Substitutions in a minibinder against a Pseudomonas FtsK gamma domain-containing protein

The target was an FtsK gamma domain-containing protein from Pseudomonas.

Target sequence: MSIEKCREEFERTNGRDHRRQPPKGTNYIDPMAQADWESFKKGWDQCREALEQSTVSPEVQAMLSFFEAGEAEEIRMAEAFVRESERCSISALQRKFKIGYNRACRLMDRLVALKVVSPIDTEGRRTVLPEQVKP

Starting binder sequence: SNLSRPEQLEILLEKAYNNKAEFKRVARDFNAKVKRKGGKVPQKDKDDTAAKKSRLLRTLRRYLTRLLRLQQ

Predicted complex (target, then binder):
Amino acid sequence: MSIEKCREEFERTNGRDHRRQPPKGTNYIDPMAQADWESFKKGWDQCREALEQSTVSPEVQAMLSFFEAGEAEEIRMAEAFVRESERCSISALQRKFKIGYNRACRLMDRLVALKVVSPIDTEGRRTVLPEQVKP
Amino acid sequence: SNLSRPEQLEILLEKAYNNKAEFKRVARDFNAKVKRKGGKVPQKDKDDTAAKKSRLLRTLRRYLTRLLRLQQ
């Protein structure tokens, strides 16, 4: 969870004036809104900290870590395939990785989230996106 | 189910452990093949290994989901 999501939830549930001080916009102009925000964020941080101290057994935590590493490798292989082949269709993923339609769709969703492939446009097309290169 | 929560947890942990062990075995067997062939492994073998690993990850995900529910 990010601080941006925390602020979105605050503003959805708080009824005060949410205009922010220019130019950075980190503080609310209304001091009552600012005080409410600081209290809300403190509670959100405490809750997040408590969740991070979950009582999930070490065996399950180790299995989760192992699973996550395996998924990350699979995603890197899919990215490499898409960039090398210039093919980014669901059927191309299905054939390359010998996976079903639903799994290929989930893999494609991950590639879109990582900005490897464009979101599907109104004509049903996807494109392979260039790697971001800073001048 | 007629099984207690601790019994269900133990069965799922054993299944998850066996699944992880099989994933590691598939990886070790492929790495040994790569060394024997000096890195010249057919693309079919690479693809088949990736598919086996992907299937084992899907199975592990299902076990993990159920394990997390049981620990709530």
């Amino acid at each position: 969870m990010s601080i941006e999501k925390c602020r979105e939830e605050f503003e959805r549930t708080n009824g005060r004036d949410h205009r922010r001080q220019p130019p950075k916009g980190t503080n609310y102009i209304d001091p009552m809104a600012q005080a409410d925000w600081e209290s809300f964020k403190k509670g959100w941080d405490q809750c997040r900290e408590a969740l991070e101290q979950s009582t999930v057994s070490p065996e399950v935590q180790a299995m989760l870590s192992f699973f996550e590493a395996g998924e990350a490798e699979e995603i890197r292989m899919a990215e490499a395939f898409v960039r090398e082949s210039e093919r980014c269709s669901i059927s191309a993923l299905q054939r390359k990785f010998k996976i079903g339609y639903n799994r290929a769709c989930r893999l494609m969703d991950r590639l879109v989230a990582l900005k490897v492939v464009s979101p599907i446009d109104t004509e049903g097309r996807r494109t392979v996106l260039p790697e971001q290169v800073k001048p | 189910s007629n099984l207690s929560r601790p019994e269900q947890l133990e069965i799922l942990l054993e299944k998850a452990y066996n699944n992880k062990a099989e994933f590691k075995r598939v990886a070790r067997d492929f790495n040994a093949k790569v060394k024997r062939k000096g890195g010249k492994v057919p693309q079919k073998d690479k693809d088949d290994t990736a598919a086996k690993k992907s299937r084992l990850l899907r199975t592990l995900r299902r076990y993990l989901t159920r394990l997390l529910r049981l620990q709530q």

Every structure and every effect on binding reported here came from computation, not experiment.

Introducing F23Y into the binder's first helix raised its predicted affinity. Phe23 had rested against target Phe66. Tyrosine kept that aromatic contact and added a hydrogen bond to target Glu73, which probably outweighed the loss of packing between binder Ala51 and target Lys98. This variant became the parent, the design on which further substitutions were made.

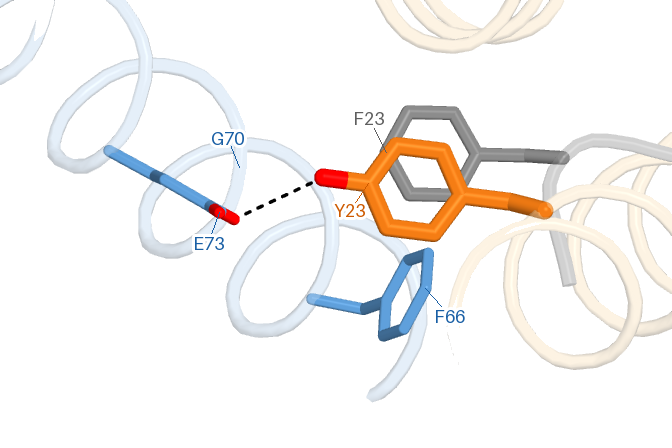
F23Y beside target Phe66, Gly70 and Glu73, with the old side chain gray, the new one orange and target residues blue. Throughout, dashed lines are the polar contacts of just the one model drawn; a bond that most other predictions lack is treated as absent in the text.

The effect of Y17F+Y23I was a large drop in predicted binding, and the parent was kept. No reliable bound structure emerged. Binder Tyr17 had lain against target Met63, while Tyr23 had engaged target Phe66 and Glu73. Losing the ring and hydroxyl at position 23 was a plausible cause, but neither substitution was tested alone.

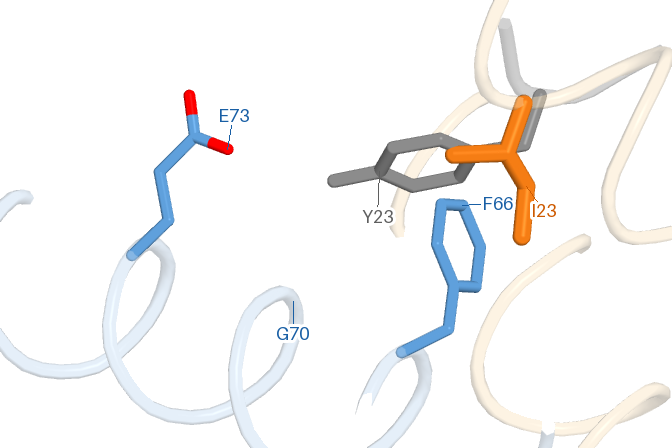
Y23I overlaid on the parent's pose, with target Phe66, Gly70 and Glu73.

The L57W variant's modelled binding fell far short of the parent's. Leu57, in the binder's second helix, had fitted against target Phe67, Gly70 and Glu74. Glycine lets a neighbouring helix approach closely, so the bulky indole may have lacked room, although the variant's placement was too uncertain to confirm this.

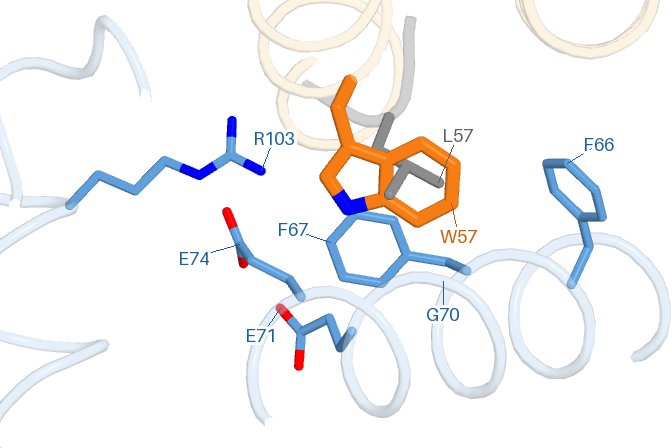
L57W among target Phe66, Phe67, Gly70, Glu71, Glu74 and Arg103.

What Q71L did was sharply reduce predicted binding. Near the binder's C terminus, Gln71 had touched target Val56 and hydrogen-bonded to the backbone and side chain of target Ser57. A leucine side chain cannot make such bonds, but without a dependable model of the complex the cause remained open.

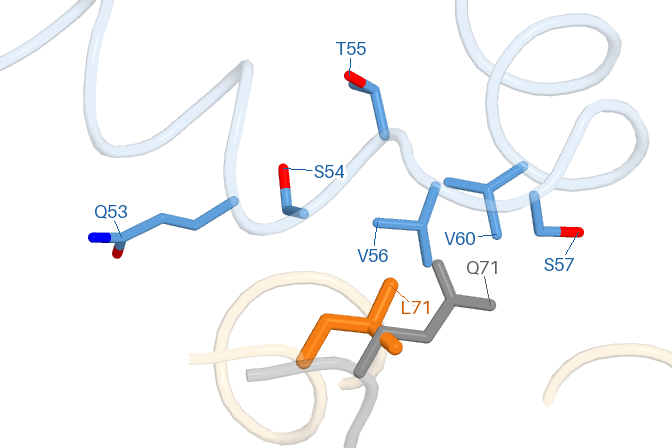
Q71L near target Gln53, Ser54, Thr55, Val56, Ser57 and Val60.

With R61M in place, binding was expected to decrease relative to the parent. Arg61, in the binder's second helix, had leaned on target Phe67. Methionine kept that contact and also reached target Lys5 and Glu8, so the contacts did not explain the decline.

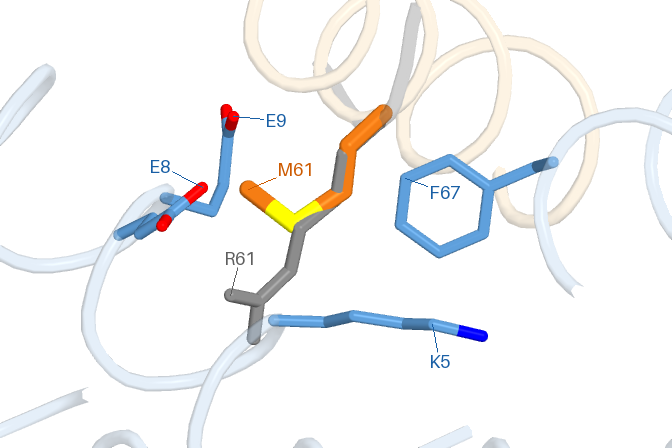
R61M with target Lys5, Glu8, Glu9 and Phe67, the parent overlaid on the new pose.

Introducing A16W greatly lowered the computed affinity and left no trustworthy binding pose. Ala16, in the binder's first helix, had sat against target Met63. A space that suited a methyl group was probably too tight for tryptophan.

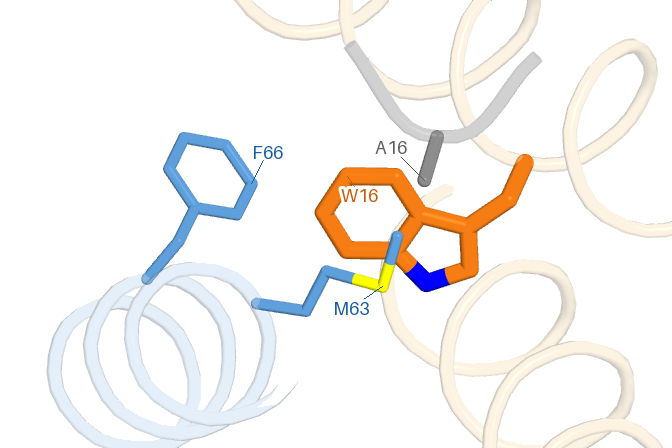
A16W beside target Met63 and Phe66.

The predicted effect of L57H was weaker target engagement. Histidine still met target Phe67 and Gly70, and exchanged the contact with target Glu74 for packing and a hydrogen bond with Glu71. Binder Leu13 gained contact with target Glu59, but binder Tyr23, Ala50 and Leu67 lost their links to target Glu73, Met77 and Val60, respectively. Accommodating the polar ring seemed to cost more elsewhere than it returned locally.

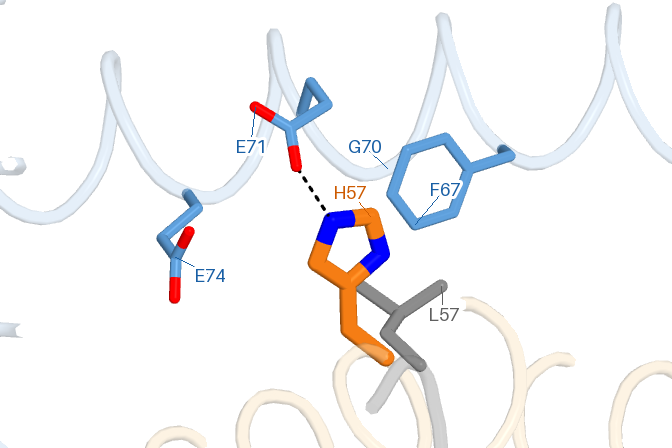
L57H among target Phe67, Gly70, Glu71 and Glu74.

The K20I+L67I variant outperformed the parent in predicted binding, and both substitutions were carried forward. Each kept its partners: target Met63 and Phe66 for position 20, and target Val60 for position 67. Binder Leu13 replaced Tyr17 against target Met63, and binder Gln71 lost its hydrogen bonds to target Ser57. Isoleucine may suit a nonpolar patch better than lysine does, but the two contributions could not be separated.

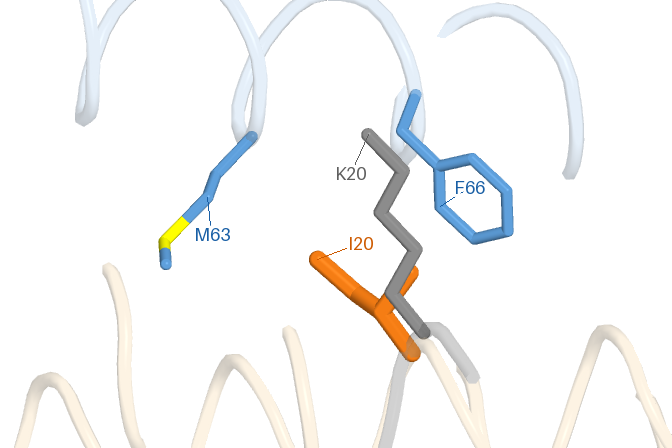
K20I beside target Met63 and Phe66.

What L13R did was severely weaken modelled binding, leaving the binder without a well-defined placement. Leu13, in its first helix, had helped cover target Met63. A charged guanidinium group was probably a poor match for that hydrophobic surface.

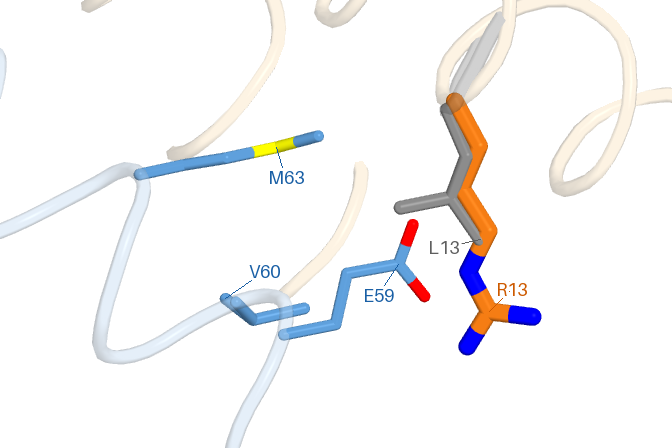
L13R overlaid on the parent's pose, with target Glu59, Val60 and Met63.

Once Q43E+T65M was introduced into the second helix, binding was expected to decrease. Binder Gln43 had only grazed target Lys96, whereas Glu43 formed a salt bridge with target Arg48. Position 65 made no lasting target contact before or after. The binder shifted, and its Leu13 and Ile67 came away from target Met63 and Val60, which may have outweighed the new ion pair.

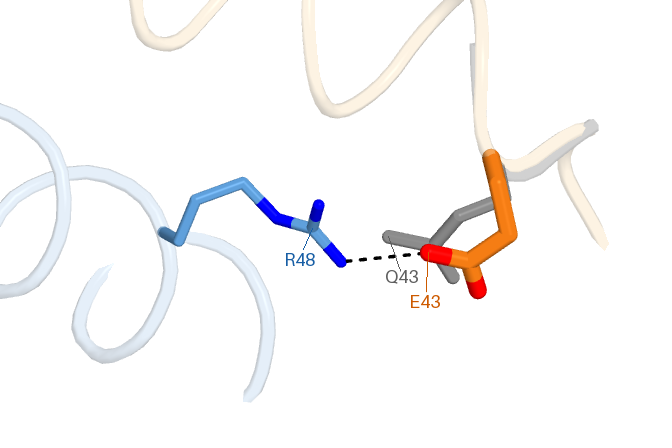
Q43E with target Arg48, the parent overlaid on the new pose.

Introducing S54D+R58P lowered predicted affinity steeply, and no credible complex was obtained. Binder Ser54 had hydrogen-bonded to target Glu74 and Arg103, and binder Arg58 had lain against that same arginine. Aspartate could have been repelled by the glutamate, and proline could have distorted the second helix. Either might have been enough.

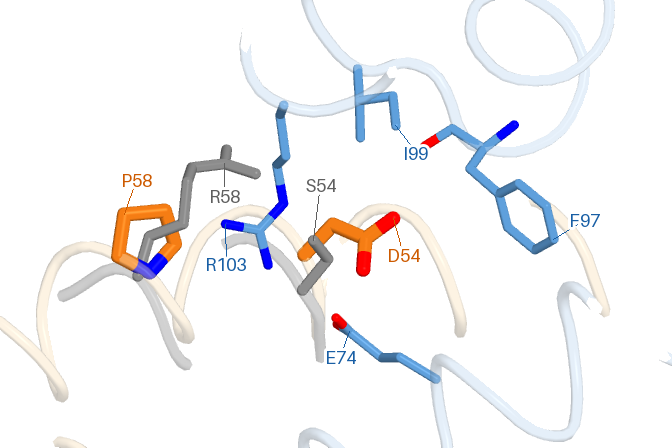
S54D+R58P overlaid on the parent's pose, with target Glu74, Phe97, Ile99 and Arg103.

The effect of R58D was improved target engagement in the prediction. Binder Arg58 had held a positive charge next to target Arg103. Aspartate stayed against that residue and formed salt bridges with it and with target Arg106. Turning repulsion into attraction probably explained the gain, even though binder Leu57 lost touch with target Glu74. This variant became the parent.

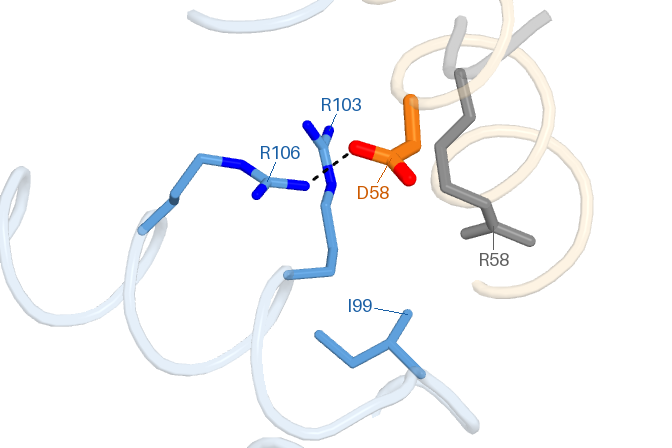
R58D beside target Ile99, Arg103 and Arg106.

The A51I+K53R variant underperformed the parent in computed binding. In the binder's second helix, Ile51 met target Lys98 as alanine had, but Arg53 only brushed target Glu73, with which Lys53 had formed a salt bridge. Binder Tyr23 also lost its hydrogen bond to that glutamate, and binder Asp48 its salt bridge to target Lys98. These losses apparently counted for more than binder Leu57 reaching target Glu71 or binder Arg61 escaping the like charge of target Arg103.

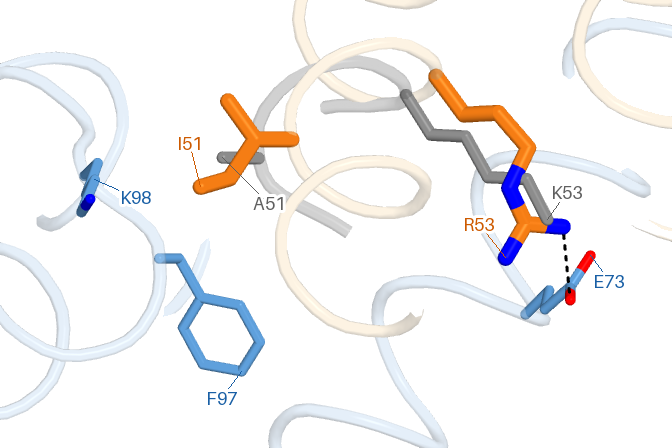
A51I+K53R near target Glu73, Phe97 and Lys98.

What L64F did was cut predicted binding by a large margin. Binder Leu64, in the second helix, had nestled among the target's Met63, Leu64 and Phe67. The variant could not be placed with confidence. Since phenylalanine is also hydrophobic, its larger, rigid shape was the likelier problem.

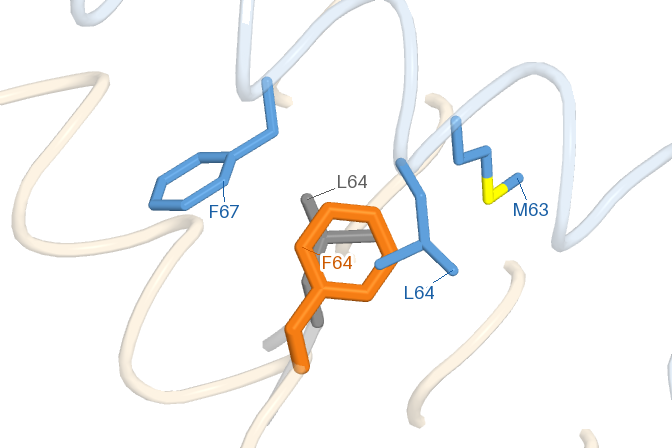
L64F among target Met63, Leu64 and Phe67.

With Y17R+L57R, binding was expected to fall below the parent's. Binder Tyr17 had hydrogen-bonded to target Glu59 and lain against it and Met63, whereas Arg17 made only a salt bridge to that glutamate. Binder Arg57 kept leucine's contacts with target Phe67 and Gly70 and paired with target Glu71 and Glu74, but approached the positive target Arg103. Binder Tyr23 and Lys53 both let go of target Glu73, so the new salt bridges seemed to come at too high a price.

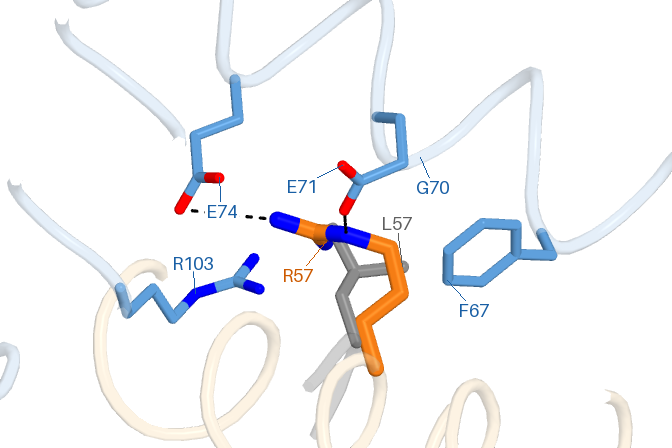
L57R among target Phe67, Gly70, Glu71, Glu74 and Arg103.

Introducing S54D alone greatly lowered predicted affinity, again without a reliable pose. Binder Ser54 had bridged target Glu74 and Arg103, a task suited to a hydroxyl that both donates and accepts hydrogen bonds. Aspartate only accepts them and probably repelled the glutamate. On this parent, which carried Asp58, the damage needed no proline.

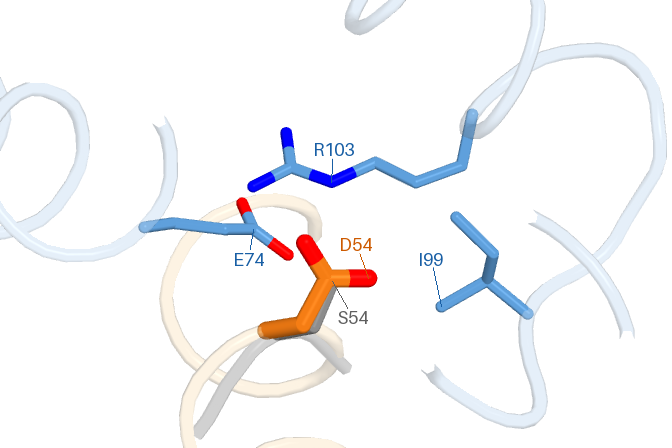
S54D overlaid on the parent's pose, with target Glu74, Ile99 and Arg103.

The Q71Y variant's predicted binding roughly paralleled the parent's, and the substitution was not kept. By now binder Gln71 only skimmed target Ser57 and Val60. Tyrosine lay against target Thr55, Val56 and Val60 and hydrogen-bonded to the backbone of target Ser57, without evident benefit. Its polar tip might explain why it was tolerated where leucine was not, though the parents differed.

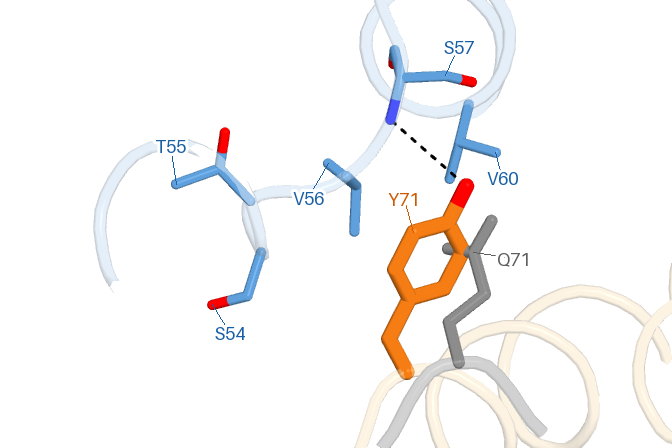
Q71Y near target Ser54, Thr55, Val56, Ser57 and Val60.

What L57R did on its own was reduce modelled binding. To leucine's contacts with target Phe67 and Gly70, arginine added a hydrogen bond to the Gly70 backbone and salt bridges to target Glu71 and Glu74. It again sat near target Arg103, however, and binder Tyr23 again lost its bond to target Glu73. Those changes, with the cost of partly burying a charge, probably exceeded the gains.

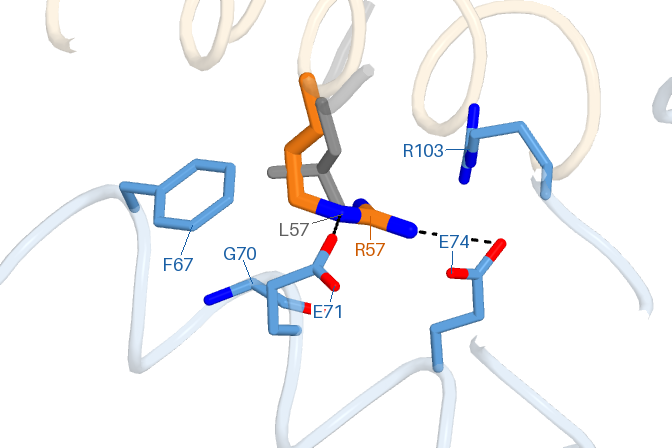
L57R beside target Phe67, Gly70, Glu71, Glu74 and Arg103.

The best design overall carried K20I+F23Y+R58D+L67I. It was predicted to bind far better than the starting design, and its interface was modelled with confidence.

Final binder sequence: SNLSRPEQLEILLEKAYNNIAEYKRVARDFNAKVKRKGGKVPQKDKDDTAAKKSRLLDTLRRYLTRILRLQQ

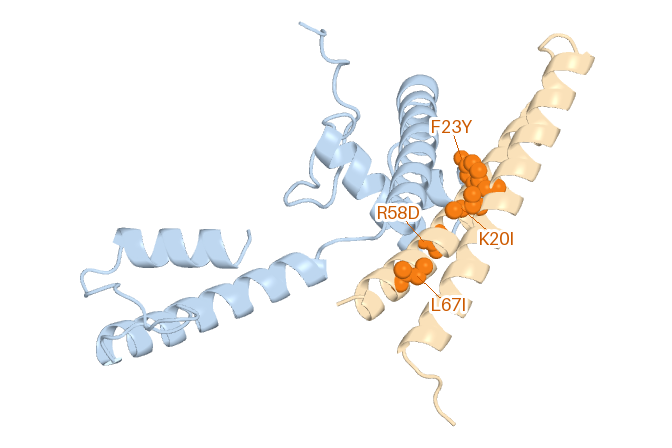
The whole final complex, with the target pale blue, the binder pale orange and the side chains that differ from the start as orange spheres.

Taken together, the predictions favored a close hydrophobic fit over target Met63, Phe66, Phe67 and Gly70. The binder supplied this with a small Ala16 and aliphatic residues at 13, 20, 57, 60 and 64, extended by Ile67 and Leu68 against target Val60 and Leu64. Around that core, they favored polar groups matched to their neighbours: binder Tyr23 and Lys53 for target Glu73, a small hydroxyl at 54 between target Glu74 and Arg103, and an acid at 58 facing target Arg103 and Arg106. Binder Asp47 and Asp48 paired with target Lys96 and Lys98, and arginine was preferred to methionine at binder position 61.

The predictions disfavored large aromatic rings at binder positions 16, 57 and 64, arginine at 13 or 57, histidine at 57, aspartate at 54 and leucine at 71. New hydrogen bonds or salt bridges did not pay when they came with looser hydrophobic packing or the loss of the bond from binder Tyr23 to target Glu73.